Mutating a nanobody against a cyanobacterial cupin

The surface this nanobody covered in the models was a patch of beta strands and neighboring loops, with a phenylalanine and a leucine set among charged side chains. It belonged to a Cupin 2 conserved barrel domain protein from Cyanophyceae. All structures and binding effects here were computed, and none was measured.

Target sequence: MVATLASPPTTSIHLPDLIQYPASGVYSRILARDAVCRSSLFCLTAGTEIDKHTAPHNATIHIVEGAGKLTFQNEARFLEAGRFITVPAQIPYAIKALSNMTFVLTHSVNI

Starting nanobody: DVQLQESGGGSVQAGGSLTLSCTASGLVSRIGLAGWYRQAPGKERELIATILSSGTTSYKDSVQGRFIITRDNTGDNTKSTVTLQMNRLKPEDTAVYYCNTMSSKTDKETWGQGTRVTVSS

Backbone model:
């Protein structure tokens, strides 16, 4: 089926083509966005930490490659390729890359 | 869950080598990641090497090329050994070294008790 292009165009992205690991820290870019949702690619070099923070939107995290640790409410979750994680709005969380790690983060408006 | 026991620490002159071992026992087939951390006096514990169940390794820049992490990814399903070969040691490598694992099934993080490494100039 071929969709009309009267609305935003279909996005199709081969994620391995976009993965980059900086010497240290985070590389990120927006993959797709609309009025209620934004999806971004995050590439974290091993050892990188995203400190505890909160967001006003629900988040989903899909691990593309590598491994890490998600910390929230004093609990930890192992991050590995294939994991899909949801974090409700206003819940603080932190991420540590335990290897070079890439994930897709999607923020969406609370329904 | 797993239980971890480190060994192999000690004193060595700069330029020397040491091998640290971490014996994991229990549900070792569920270990998704094993790693080594170290904590120097007055500093925070830092991650220096990891090995994933796939065999993929990662190293902190300060140890890249000098340290080698390995893991028995086959064999006895009740024990696994994670090894850190430390070469060309420097006084800056002096620290307590800790083994760490993350479970793929339970998300449980497990720490060893630590083994002391002293590198004298």
């Amino acid at each position: 089926m071929v969709a009309t292009l009267a609305s935003p165009p279909t996005t199709s992205i081969h994620l391995p083509d976009l993965i980059q690991y900086p010497a240290s820290g985070v590389y990120s870019r927006i993959l797709a966005r609309d009025a209620v949702c934004r999806s971004s690619l995050f590439c974290l070099t091993a050892g990188t930490e995203i400190d505890k923070h909160t967001a006003p939107h629900n988040a989903t995290i899909h691990i593309v490659e590598g491994a890490g640790k998600l910390t929230f409410q004093n609990e930890a979750r192992f991050l590995e390729a294939g994991r899909f994680i949801t974090v409700p709005a206003q819940i603080p969380y932190a991420i540590k890359a335990l290897s070079n790690m890439t994930f897709v983060l999607t923020h969406s408006v609370n329904i | 869950d797993v239980q971890l026991q480190e060994s192999g620490g000690g004193s060595v002159q700069a330029g020397g080598s040491l091998t640290l071992s971490c014996t994991a026992s229990g549900l070792v087939s569920r270990i998704g990641l094993a790693g080594w951390y170290r904590q120097a006096p007055g500093k925070e514990r830092e991650l220096i090497a990891t090995i994933l169940s796939s065999g993929t390794t990662s190293y902190k820049d300060s140890v890249q090329g000098r340290f080698i992490i390995t893991r028995d990814n086959t064999g006895d399903n009740t024990k696994s050994t994670v090894t850190l070969q430390m070469n060309r040691l420097k006084p800056e490598d002096t620290a307590v070294y800790y083994c760490n694992t993350m479970s793929s099934k339970t998300d449980k993080e497990t720490w060893g008790q630590g083994t002391r490494v002293t590198v004298s100039s």

Residues are numbered sequentially along each chain, not by an antibody scheme. Initially, the binder's L33, L47 and T50 gathered around target L98, while its CDR3 loop reached target K69, R77, F78, E80 and R83. Each variant was made from the best design so far, called the parent sequence.

1. M102->I + K105->D changed CDR3, where M102 lay against target K69 and F78, and K105 grazed target R83. Predicted binding was essentially unchanged, so the parent stayed. I102 kept only F78 and D105 had no lasting contact, losses perhaps offset by new packing between binder D107 and target F78.

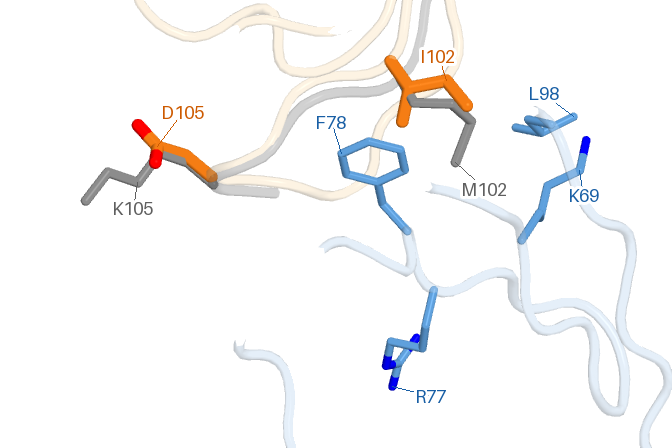
M102->I + K105->D near target K69, R77, F78 and L98, with old side chains gray, new ones orange and target residues blue. These views use one predicted model apiece and draw its polar contacts as dashes; the text follows the consensus of the predictions, so the two can differ.

2. M102->W + K108->E replaced the same methionine, along with a CDR3 lysine that had no steady partner. The variant came out ahead in the prediction and became the parent sequence. W102 kept target K69 and F78 and added A76 and L98, while E108 made no stable contact. The broad indole ring probably covered this patch well enough to outweigh losing binder E109's salt bridge to target K69 and binder L52's contact with target A67, although neither mutation was tested alone.

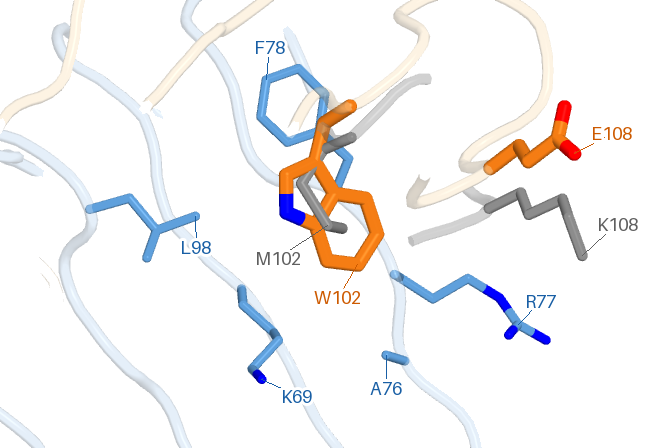
M102->W + K108->E beside target K69, A76, R77, F78 and L98.

3. T50->A + L52->P altered CDR2, where T50 touched target L98 and hydrogen-bonded to its backbone, and L52 rested on target G66. The pair was predicted to weaken binding greatly, and no reliable binding mode emerged. Alanine cannot make that side-chain hydrogen bond, and proline may have distorted the loop.

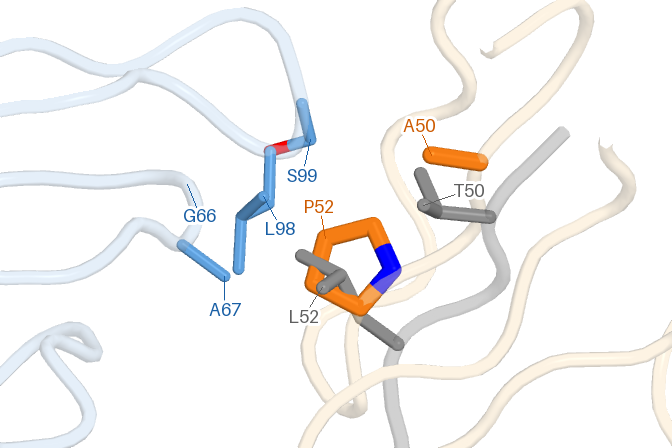
T50->A + L52->P with target G66, A67, L98 and S99.

4. R30->N + S53->R exchanged residues in CDR1 and CDR2 that had no persistent target contact. This was predicted to strengthen binding, and both mutations were carried forward. N30 remained uninvolved, and R53 only brushed target E80. Moving a positive charge toward that glutamate may have helped, but the contacts explained little.

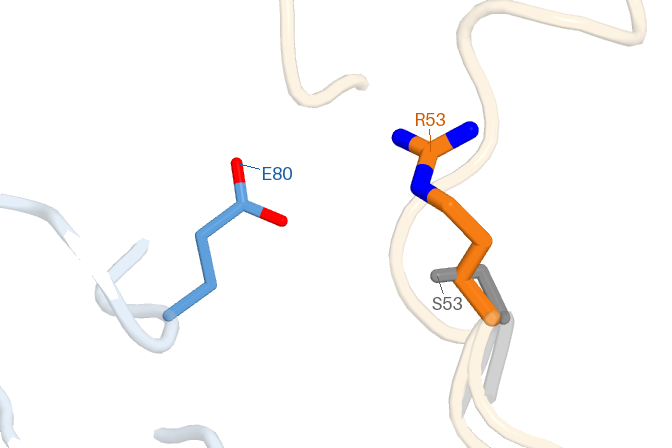
S53->R near target E80.

5. G32->D + S58->R + S103->G replaced three small residues: G32 skimmed target F78 and E80, S58 sat against target S99, and S103 grazed target F78 and R83. The variant came out far behind in the prediction. D32 met F78, R58 touched target G66 and formed a salt bridge with target E65, and G103 had no steady contact. However, the binder shifted, pulling its L33 off F78 and costing L47 and T50 their packing and hydrogen bond at target L98. The new contacts apparently could not replace these central ones.

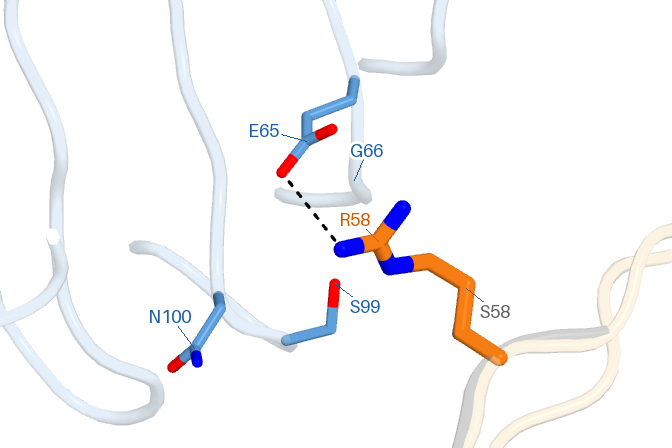
S58->R near target E65, G66, S99 and N100, with the parent overlaid on the variant's pose.

6. L33->A + T50->I + D107->T involved all three CDRs. L33 had contacted target F78 and L98, T50 had hydrogen-bonded to the L98 backbone, and D107 had leaned on target R77 while forming a salt bridge with target R83. The combination was predicted to stabilize the complex and became the parent sequence. A33 kept F78, I50 packed against L98, and T107 lay on R77 and F78, with a backbone-to-backbone hydrogen bond to F78. Binder L52 also regained target A67, and W102 reached R77. Better nonpolar fit plausibly repaid the lost polar interactions, though no single mutation could be credited.

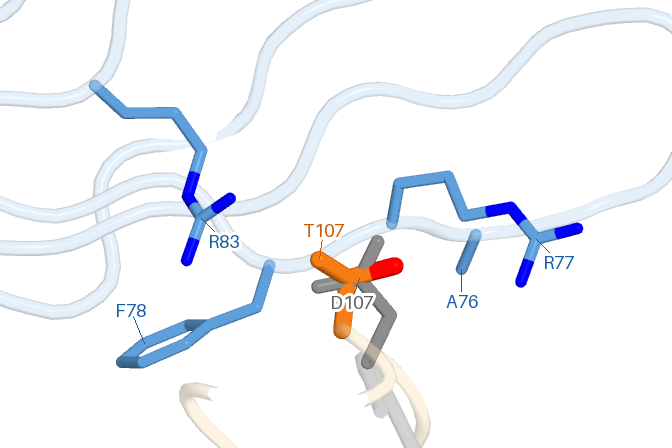
D107->T among target A76, R77, F78 and R83.

7. G32->I + S104->T enlarged the glycine bordering target F78 and E80, and a serine that hydrogen-bonded to target E80 and, through its backbone, to target R83. Predicted binding weakened sharply, leaving no dependable pose. Both replacements branch close to the backbone and may have crowded this corner.

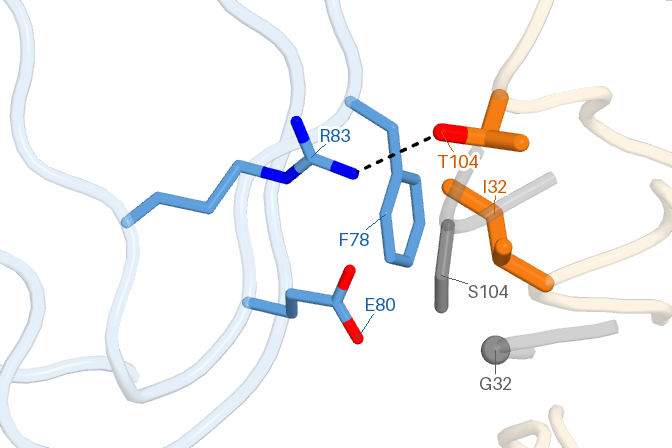
G32->I + S104->T beside target F78, E80 and R83.

8. L52->I + E108->S changed the leucine on target G66 and A67, and a glutamate that by now formed a salt bridge with target R77. The prediction came out about level, and the parent was retained. I52 preserved both contacts, while S108 had none that lasted. The salt bridge may have been worth little, as is common when charges remain exposed to water.

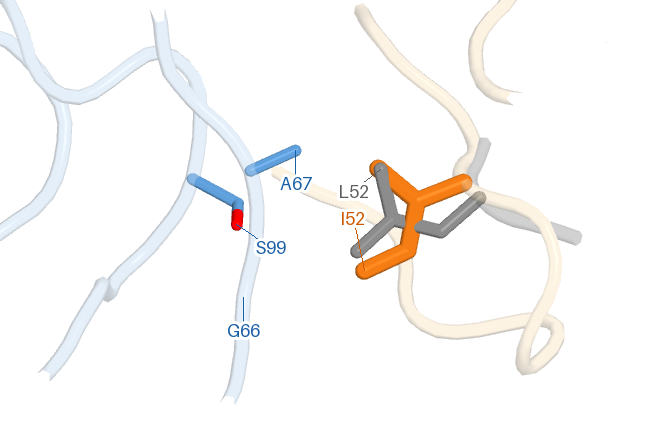
L52->I with target G66, A67 and S99.

9. I50->L + L52->Q replaced the residues covering target L98 and target G66 and A67, respectively. They were predicted to destabilize the complex severely. Both new side chains kept those partners, though binder W102 lost target R77, so the contacts hardly explained the size of the drop. Altered branching at position 50, or burying a polar amide at 52, might have been responsible.

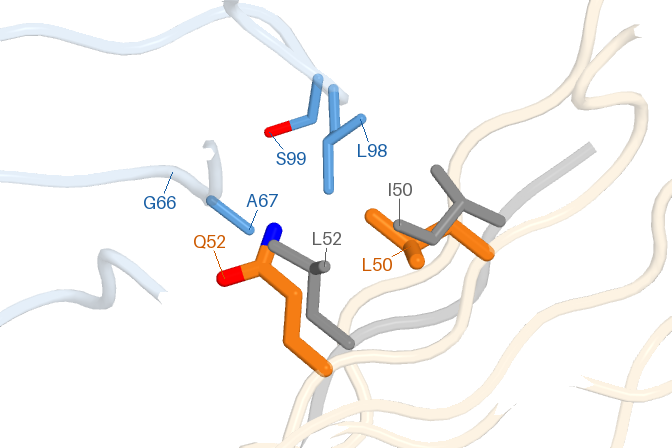
I50->L + L52->Q near target G66, A67, L98 and S99.

10. I50->H + L52->Y put rings in place of the same aliphatic contacts with target L98, G66 and A67. This variant fell far behind in the prediction and could not be placed with confidence. Rigid, partly polar rings probably suited this small nonpolar surface poorly.

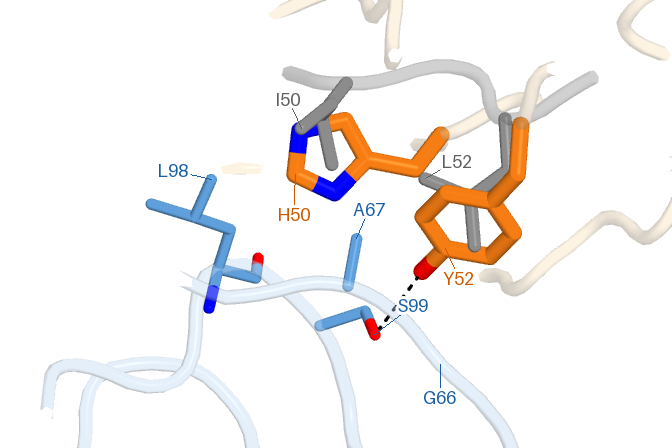
I50->H + L52->Y beside target G66, A67, L98 and S99.

11. I50->M + L52->T + S104->Y changed that CDR2 pair again, plus the serine bonded to target E80 and R83. Binding was predicted to be much weaker, and the docking was uncertain. Tyrosine may have been too bulky for the serine's place, or CDR2 may have lost its fit.

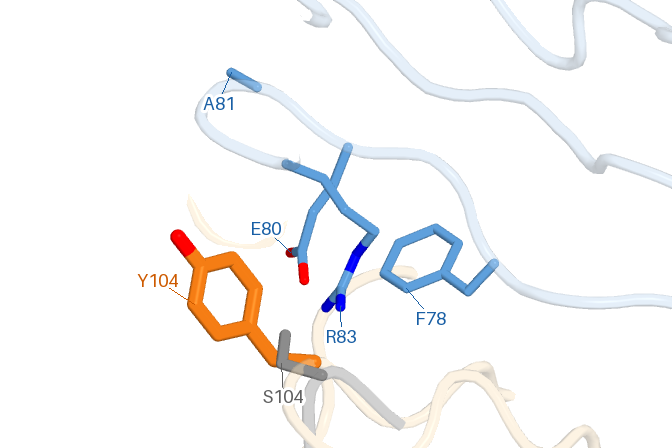
S104->Y near target F78, E80, A81 and R83, overlaid on the parent's pose.

12. T107->R + E108->A removed the threonine lying along target R77 and F78 and the glutamate paired with R77. The modelled complex was strongly destabilized, with no trustworthy arrangement. Since variant 8 had tolerated losing E108, the likelier cause was a long, positive side chain near target R77 and R83.

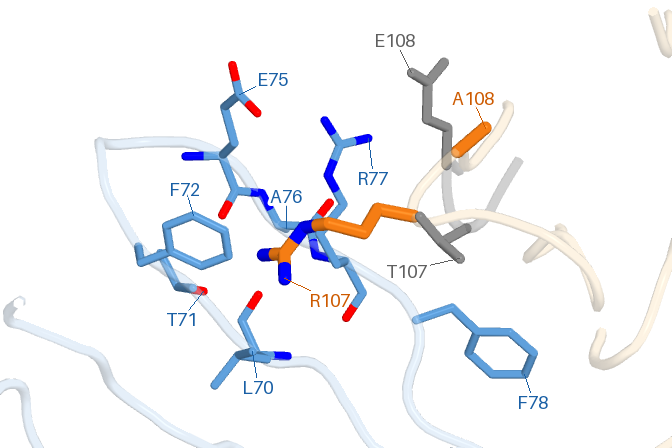
T107->R + E108->A near target A76, R77 and F78, overlaid on the parent's pose.

13. S58->T + W102->F + T106->I changed the serine on target S99, the tryptophan spanning target K69, A76, R77, F78 and L98, and a threonine without a steady partner. The variant trailed far behind in the prediction, its placement unresolved. Phenylalanine possibly could not span the same surface, although the other mutations may have contributed.

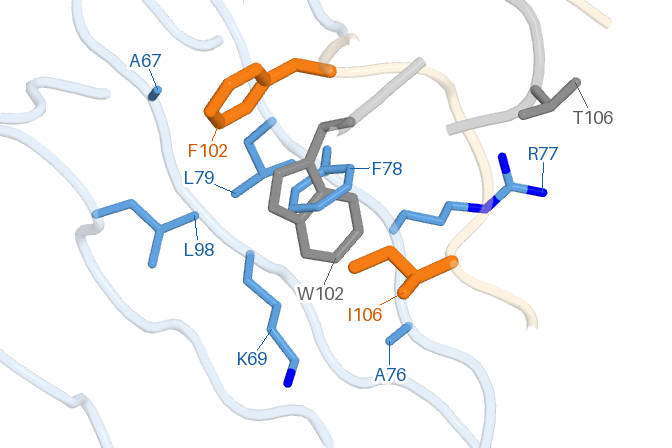
W102->F + T106->I with target K69, A76, R77, F78 and L98.

14. G32->A + L52->I + S58->G altered residues facing target F78 and E80, G66 and A67, and S99, respectively. A large loss of binding was predicted, without a credible pose. Variant 8 had tolerated I52, so suspicion fell on the added methyl at position 32 or the lost side chain at 58.

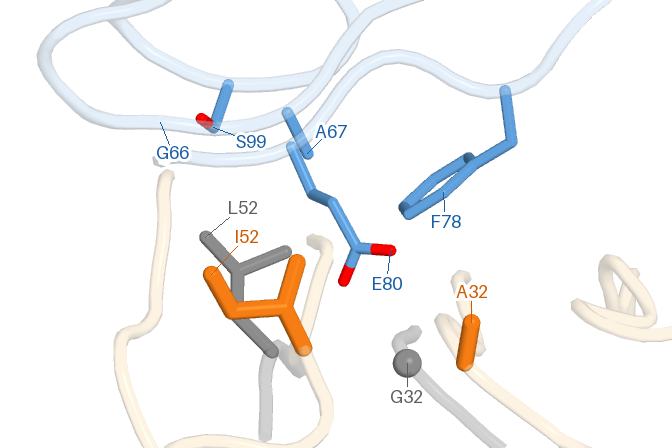
G32->A + L52->I near target G66, A67, F78, E80 and S99.

15. L52->Q + W102->F + T107->Q replaced the leucine over target G66 and A67 and both CDR3 residues lying on target R77 and F78. The set was predicted to destabilize the complex greatly, and no contacts could be assigned reliably. Q52 and F102 had each appeared in an earlier losing variant, consistent with a need for broad nonpolar coverage.

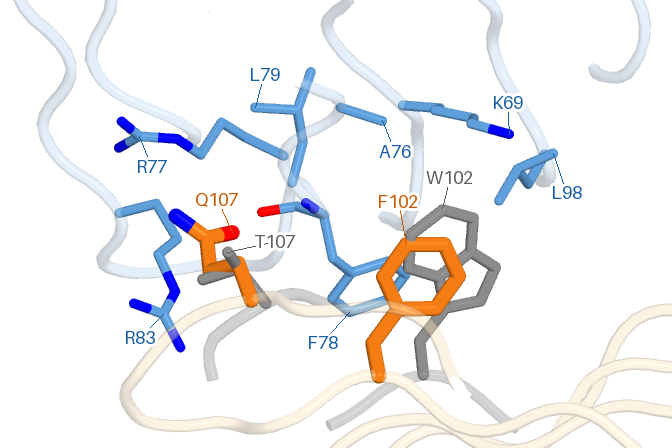
W102->F + T107->Q beside target K69, A76, R77, F78, R83 and L98.

16. S104->R + E108->D exchanged the serine bonded to target E80 and R83 and shortened the partner of target R77. Predicted binding fell steeply. R104 touched target F78 and, like binder R53, formed a salt bridge with E80, but it sat close to the positive R83. D108 lost R77. Binder W102 and T107 gained target K96 and K69, respectively, while binder L47, S58 and W102 lost target L98, S99 and A76. Repulsion and disturbed packing likely outweighed the new charge pairs.

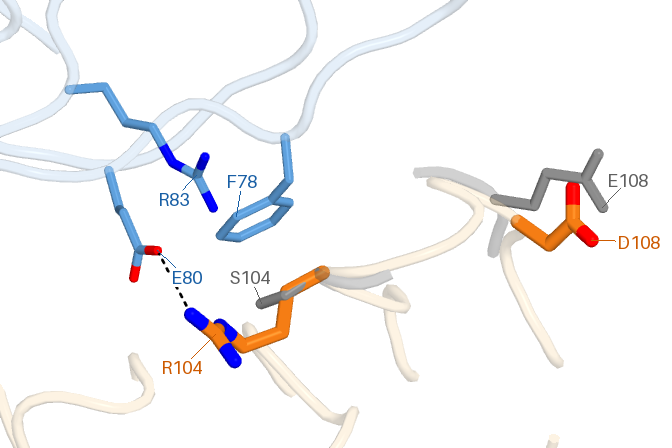
S104->R + E108->D near target F78, E80 and R83, with the parent overlaid on the variant's pose.

17. G32->Y + S104->L enlarged the glycine beside target F78 and E80 and the serine bonded to target E80 and R83. The variant came out far behind in the prediction, with no convincing pose. Leucine lacks the serine hydroxyl, and both replacements may have been too large.

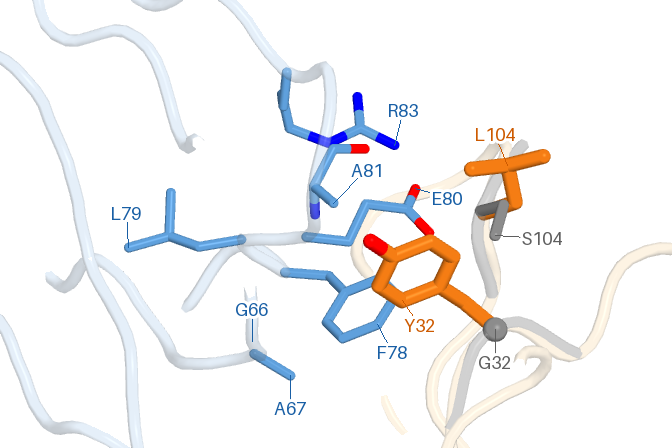
G32->Y + S104->L near target F78, E80 and R83, overlaid on the parent's pose.

The best design was variant 6, which came out far ahead of the starting nanobody in the prediction. It carried R30->N + L33->A + T50->I + S53->R + M102->W + D107->T + K108->E, and its interface was modelled with confidence.

Final nanobody: DVQLQESGGGSVQAGGSLTLSCTASGLVSNIGAAGWYRQAPGKERELIAIILRSGTTSYKDSVQGRFIITRDNTGDNTKSTVTLQMNRLKPEDTAVYYCNTWSSKTTEETWGQGTRVTVSS

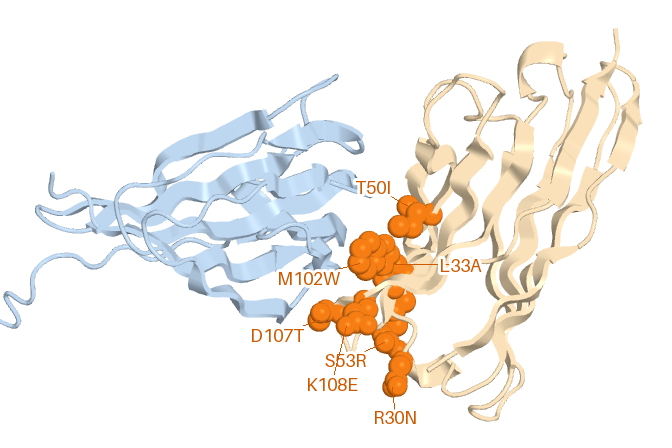
The final complex, with the target pale blue, the binder pale orange and side chains that differ from the start as orange spheres.

For this target, the predictions favored close nonpolar coverage of F78 and L98. On the binder, that meant a broad tryptophan at 102, supported by A33, L47 and I50, with leucine or isoleucine at 52 over target G66 and A67. Compact residues were preferred around that core: T107 along target R77 and F78, S104 hydrogen-bonded to target E80 and R83, S58 against target S99, and glycine at 32. The salt bridge from binder E108 appeared optional.

The predictions disfavored extra bulk at binder positions 32 and 104, polar residues or proline at 52, long side chains at 107, and salt bridges gained at the expense of central packing. Because every variant combined mutations, these preferences for individual positions remained inferences.